The target is an ABC transporter permease from Bacillaceae.

Target sequence: MGIRKECKCKSSAFRAVNTATSIPFPVANTFGRVLFSNEQFDLANEYNPATSTFVAKTAGIYFFTSAIIFRPNNLNVDYEVQLQFTVNGSAPDVEVDYTGFNAAIFNVVEVNDILRLNAGDRVEVIALSTTPGSILADSRVRFAGARFPSPTA

Starting minibinder sequence: MKFPDLRIEFHNGIADYFKDKKGNYIKLAIDDDTLYVLISNPDDKEEAKEIAKEIFKEYGLTKFFLAYRDKDGEFKIIYLTKEELFKQ

Predicted starting complex, target first:
């Protein structure tokens, strides 16, 4: 890679994890917010760890990724877990649900998506499980994203 | 493994296609002169490049980003210019 012309646009990327407190999901089949209060980095000051909310400062095409580890209260039932992004409190038109299904004690679920955002758009993570349980406090429970760069700006 | 032989249509700059009901997908976005692609399965990387070539012919694009999770679980982004994309 040779020297490239820099644009004046700031980089946009962040990563946050949930390492402090497990998140209870006591009611089956009910969406709840997933919280990621331990911010590892936030290049454009777009992520609020107190609310676990990403707010885009710049319109663009963004990629997002999130993962959770779900522990059911009842280890003897089959169950499914959904994980998805919301934009301004609503699921986008594009389906971004993942489901984990198995008889294992813990279920790791992740979601990845490309989203077109306007400046001021808010992105958050919600989850649902068909059986009560909790999301573990673990550094693998994460929410991260980046705006795709302009390669010639 | 192949995505269906479909004409790709963008709505508000976004197009989504699923290969099957098991969650394999390709998600595409156009912004300015650039095509952005996200695939669920890293084994679809070469197919995604072929799809990108077809889109480049129709939309006058010059730049290509391809994102995927590799086999080790790490998220990767490949950037190719038009020349690099068609060279392969």
């Amino acid at each position: 890679m040779g020297i490239r012309k820099e644009c004046k646009c700031k980089s946009s990327a962040f990563r946050a994890v949930n390492t402090a407190t497990s998140i209870p999901f006591p009611v089956a089949n009910t969406f709840g917010r997933v919280l990621f209060s331990n911010e590892q980095f936030d290049l454009a000051n777009e992520y609020n760890p107190a609310t676990s909310t990403f707010v885009a400062k710049t319109a663009g095409i963004y990629f997002f990724t999130s993962a959770i580890i779900f522990r059911p209260n009842n280890l003897n039932v089959d169950y499914e877990v959904q994980l998805q992004f919301t934009v301004n409190g609503s699921a986008p038109d594009v389906e971004v649900d993942y489901t984990g299904f198995n008889a294992a004690i813990f279920n790791v679920v992740e979601v990845n998506d490309i989203l077109r955002l306007n400046a001021g758009d808010r992105v958050e993570v919600i989850a649902l499980s068909t059986t009560p349980g909790s999301i573990l406090a673990d550094s693998r429970v994460r929410f991260a994203g980046a705006r795709f760069p302009s390669p010639t700006a | 493994m192949k995505f269906p032989d479909l004409r790709i249509e963008f709505h508000n700059g976004i197009a989504d296609y699923f290969k099957d009901k098991k969650g394999n997908y390709i998600k595409l976005a156009i912004d300015d002169d650039t095509l952005y692609v996200l695939i669920s399965n890293p084994d679809d990387k070469e197919e995604a490049k072929e799809i990108a070539k077809e889109i480049f012919k129709e939309y006058g694009l010059t730049k290509f980003f391809l994102a995927y999770r590799d086999k080790d679980g790490e998220f990767k982004i490949i950037y190719l210019t038009k020349e690099e994309l068609f060279k392969q």

Every structure and outcome here is computed rather than measured, with each effect judged from a predicted interface.

Problem: True or false: D31E/Y36F/L38Q strengthens the binder's predicted hold on the target.

Solution: False; predicted binding gets weaker. The changes lengthen an acid on the binder's second strand and, on its third, remove a hydroxyl and make a leucine polar. Neither design can be placed reliably on the target, so contacts cannot explain the drop. The starting design stays.

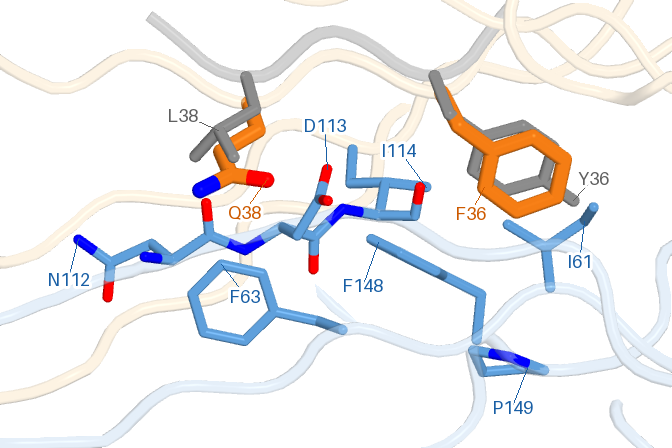
L38Q and Y36F with target I61, F63, I114 and F148, showing old side chains in gray, new ones in orange and target residues in blue. The close-ups each come from a single predicted structure, whose polar contacts are dashed; the discussion ignores those that don't recur across predictions.

Problem: Would A67I help or hurt the modelled interaction?

Solution: It helps. The binder now has a credible pose, in which I67, on the fourth strand, rests against target F63 and F148. The larger hydrophobic side chain probably reaches aromatic rings that alanine cannot. This mutant becomes the best design so far.

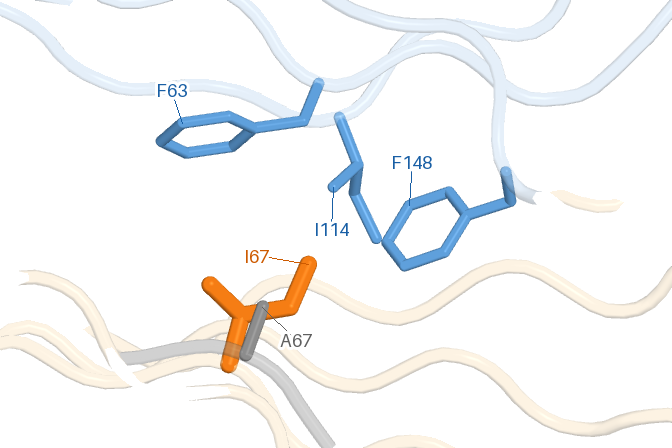
A67I with target F63, I114 and F148.

Problem: Were the binder to carry D32E, how would it fare against the best design so far?

Solution: It is predicted to be on par. Neither acid makes a lasting target contact from this loop, which may be why length matters little. Binder F18 loses its packing against target V96 at no apparent cost. The change is set aside.

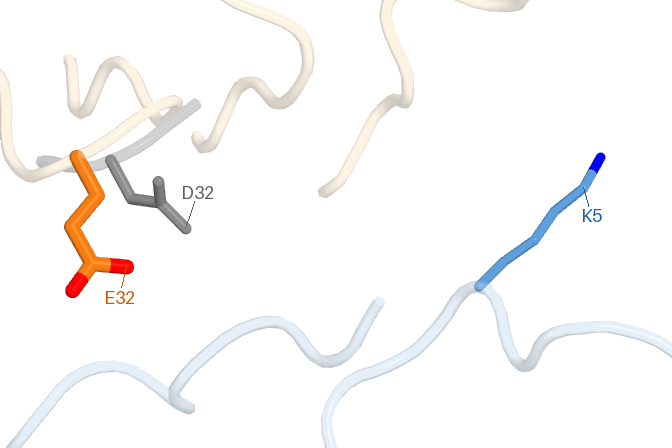
D32E with target K5.

Problem: Should H11Q/I14Y go into the affinity-maturation round?

Solution: Yes; it boosts predicted binding. On the first strand, binder I14 lay against target R116. Y14 keeps that contact, hydrogen-bonds to the same residue's backbone and reaches target L115. In a binder loop, Q11 grazes target D93, where histidine had no stable partner.

Elsewhere, binder F65 and F75 pick up target P149 and T65 respectively, while binder F18 and A29 let go of target V96 and I61. The two changes cannot be credited separately, and both are carried forward.

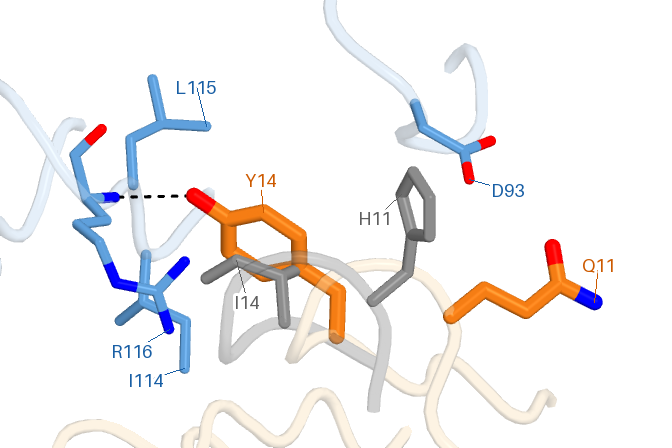
H11Q/I14Y with target D93, L115 and R116.

Problem: True or false: A29I tightens predicted binding.

Solution: True. On the second strand, alanine touched only target I114, whereas isoleucine also meets I61 and L115, probably filling out this hydrophobic patch.

The pose shifts too. Binder K27 gains packing and a backbone hydrogen bond at target I114, and binder I77 reaches target F148. Binder Y14 gives up target L115 and its bond to R116, and binder Y25 loses a bond to target N112. A29I is kept.

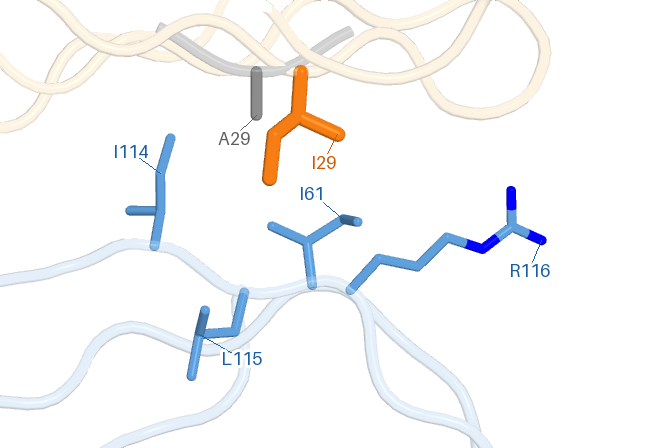
A29I with target I61, I114 and L115.

Problem: Would Y36F/R69L help or hurt at the interface?

Solution: It hurts predicted binding badly. Binder F36 sits against target I61 and F148 as the tyrosine did. On the fourth strand, binder R69 formed a salt bridge with target E110, despite the like charge of target R142 nearby, and leucine holds no contact. The pose moves and binder K27 changes partners. Losing the bridge is a plausible cause, though the missing hydroxyl could also matter. Neither change is kept.

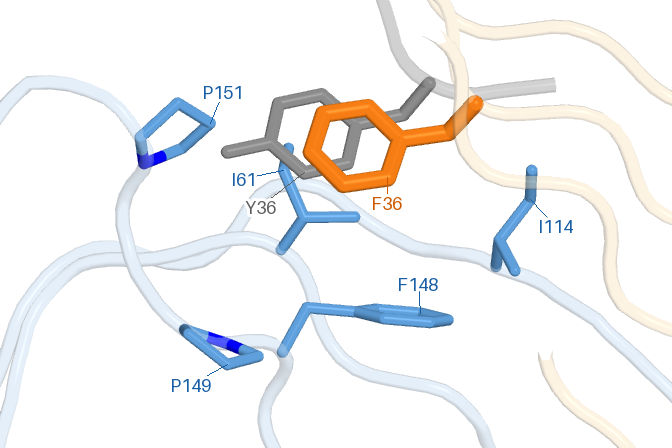
Y36F with target I61, I114 and F148.

Problem: How would a binder carrying K27D compare with the best design so far?

Solution: It is expected to bind far worse. From the second strand, binder K27 forms salt bridges with target D93 and D113, lies along V94 and I114, and bonds to the I114 backbone. Aspartate retains only the I114 packing and puts a negative charge beside D113, so attraction probably turns into repulsion. Lysine stays.

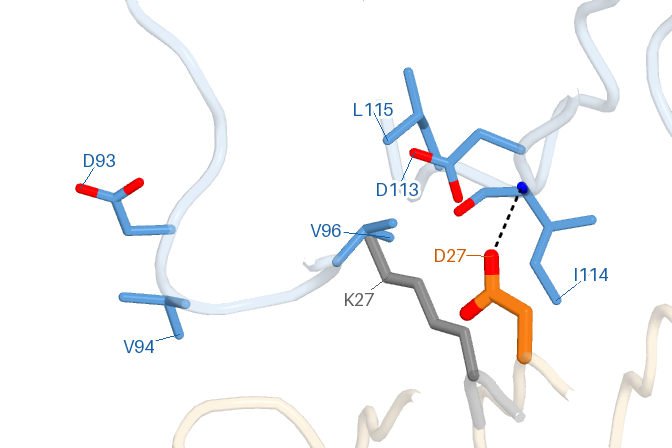
K27D with target D93, V94, D113 and I114.

Problem: Does Y36N belong in the affinity-maturation round?

Solution: No; it severely undermines predicted binding. Binder Y36 covers target I61 and F148, and with asparagine there the binder has no dependable placement. A small polar side chain seems unable to replace the ring on this hydrophobic surface.

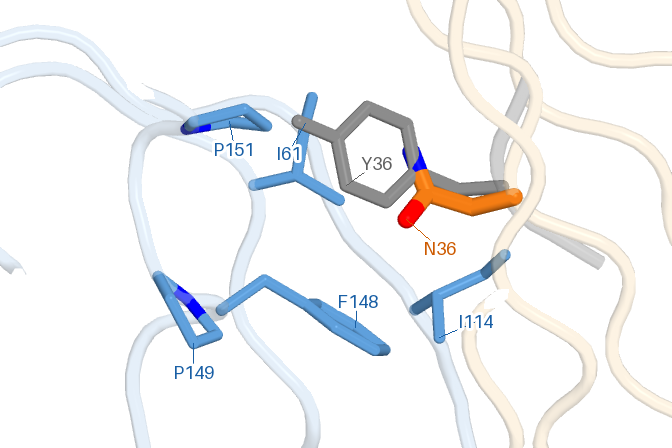
Y36N laid onto the earlier design's pose, with target I61 and F148.

Problem: True or false: L38Y improves computed affinity.

Solution: False; it is essentially unchanged. Binder L38 contacts target N112, D113 and I114. Tyrosine trades D113 for F63 and hydrogen-bonds to N112, while binder I77 slips off target F148. The gains and losses may cancel, and the change is not adopted.

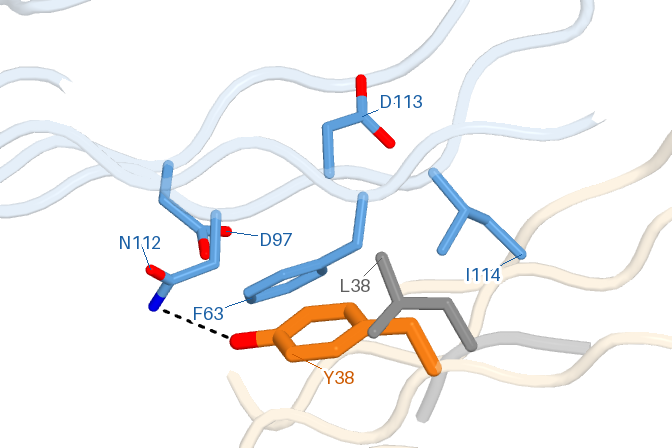
L38Y with target F63, N112, D113 and I114.

Problem: Does F75Q help or hurt the modelled interaction?

Solution: It hurts greatly. Binder F75, on the fifth strand, nestles against target F63, T65 and N112, but the glutamine mutant cannot be positioned with confidence. The ring likely provides an anchor that a flexible amide cannot, and it stays.

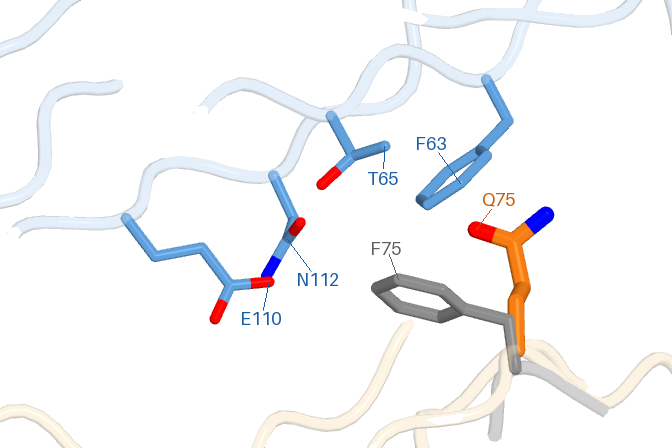
F75Q laid onto the earlier design's pose, with target F63, T65 and N112.

Problem: Were the binder to carry I29E, how would it fare?

Solution: Worse than the best design so far, the prediction says. Of isoleucine's target partners I61, I114 and L115, glutamate keeps only I114, and binder F65 also loses target P149. A charged group appears poorly suited to this greasy patch, so isoleucine remains.

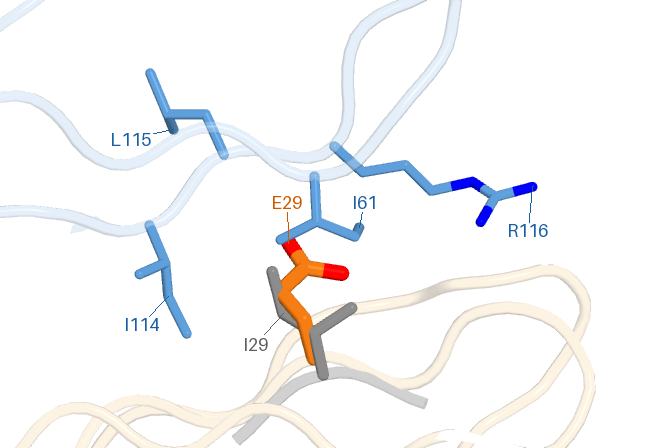
I29E with target I61, I114 and L115.

Problem: Should affinity maturation take up K27R/I29A?

Solution: No; predicted binding falls sharply. Binder R27 keeps the salt bridge to target D113 and packs against E95, D113 and I114, but lacks lysine's D93 bridge, V94 contact and backbone bond. Binder A29 loses target I61 and L115, while binder Y14 and Y25 recover earlier contacts. Undoing the helpful A29I probably explains some of the fall, leaving arginine's share unknown.

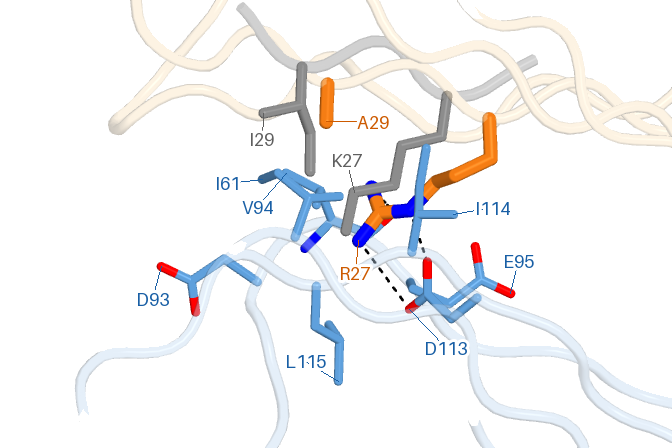
K27R/I29A with target I61, D93, D113, I114 and L115.

Problem: True or false: V37S strengthens modelled binding.

Solution: False; it weakens. Valine and serine alike only brush target I114 from the third strand, and binder F10 even gains a contact with target R116, so the contacts do not explain the result. Valine, which favors strands, may support the binder's own fold. It is retained.

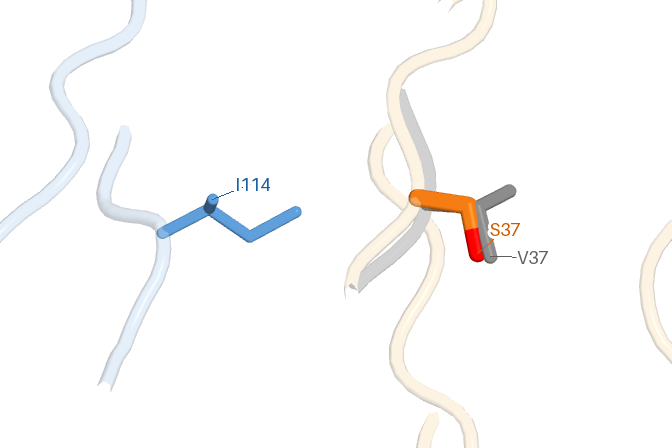
V37S with target I114.

Problem: Would I77M help or hurt predicted binding?

Solution: Neither, really. On the fifth strand, methionine preserves isoleucine's contact with target F148 and adds P149, while binder Y25 bonds to target N112. Either hydrophobic side chain seems adequate, and the best design so far stands.

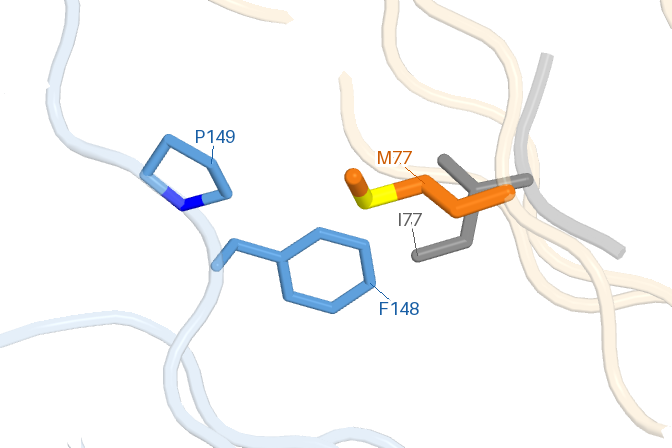
I77M with target F148 and P149.

Problem: With D32E/L38M/R69K, how would the binder fare against the best design so far?

Solution: It is predicted to bind better. Binder M38 holds leucine's contacts with target N112, D113 and I114 and adds F63. Binder K69, like arginine, bridges to target E110 near R142, and binder position 32 still has no lasting partner.

Flexible methionine may help by reaching target F63 without surrendering D113, as tyrosine had to, but no mutant isolates it. All three changes are carried forward.

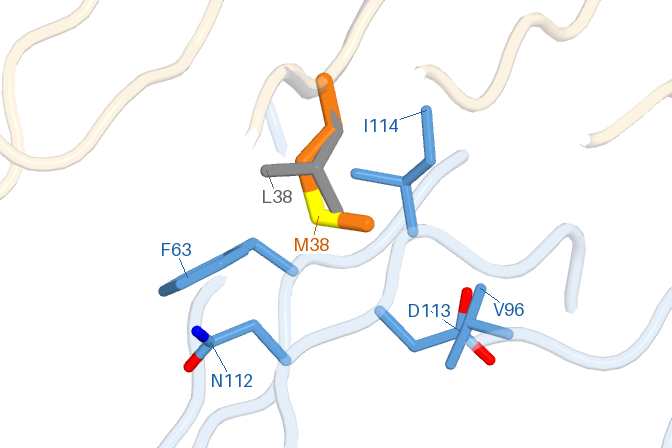
L38M with target F63, N112, D113 and I114.

Problem: Should Y25W/Y36P be included in affinity maturation?

Solution: No; computed binding is much weaker. Binder Y25, on the second strand, hydrogen-bonded to target N112, and binder Y36 covered target I61 and F148. The mutant has no trustworthy pose. Proline removes an aromatic ring and tends to disrupt strands, although the bulky tryptophan may contribute too.

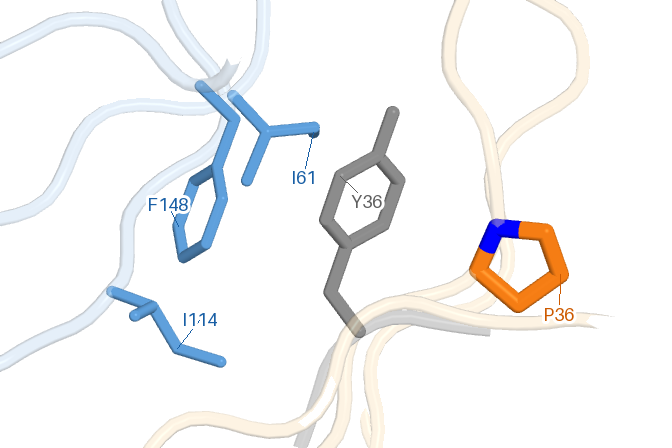
Y36P laid onto the earlier design's pose, with target I61, I114 and F148.

Problem: True or false: K22E/V37A/F65L raises predicted affinity.

Solution: False; it drops. On the fourth strand, binder F65 spans target F148, P149 and P151, while leucine reaches only P151. Binder loop position 22 has no stable contact either way, and position 37 still just skims target I114. Lost ring packing or a less stable strand could be responsible. None of these changes is kept.

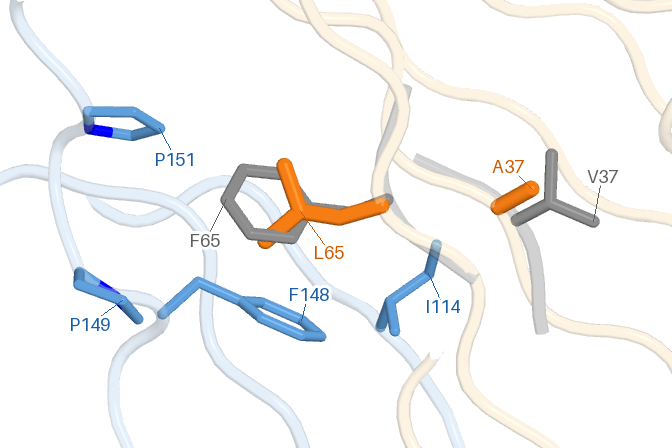
F65L and V37A with target I114, F148, P149 and P151.

The best design overall carries H11Q/I14Y/A29I/D32E/L38M/A67I/R69K. It has a confidently modelled interface and is predicted to bind far better than the start.

Final sequence: MKFPDLRIEFQNGYADYFKDKKGNYIKLIIDEDTLYVMISNPDDKEEAKEIAKEIFKEYGLTKFFLIYKDKDGEFKIIYLTKEELFKQ

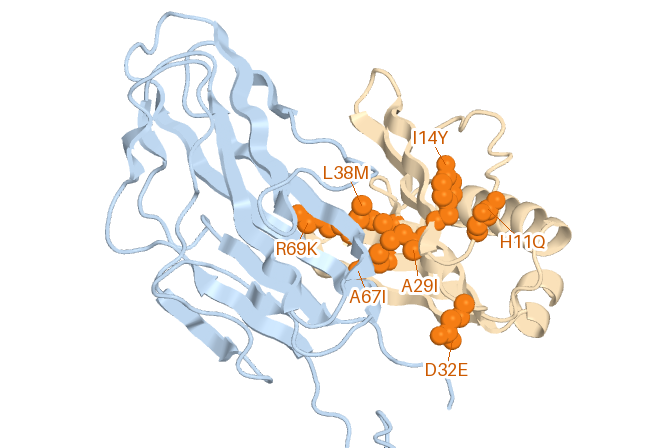
The final complex, with the target in pale blue, the binder in pale orange and side chains that differ from the start as orange spheres.

The predictions favor a binder sheet that lays substantial hydrophobic side chains over target I61, F63, I114, L115 and F148. On the binder, that means isoleucine at 29 and 67, aromatic rings at 36 and 75, and probably another ring at 65. There is more freedom at 77, which accepts isoleucine or methionine, and at 38, where leucine and tyrosine tie and methionine appears in the best design.

Around that patch, they favor positive charges facing the target's acids: lysine at binder 27 for target D113, and lysine or arginine at binder 69 for target E110. The binder changes to avoid are acids at 27 or 29, alanine at 29 or 67, polar amides in place of the rings at 36 and 75, and serine for the valine at 37, even though that residue hardly meets the target.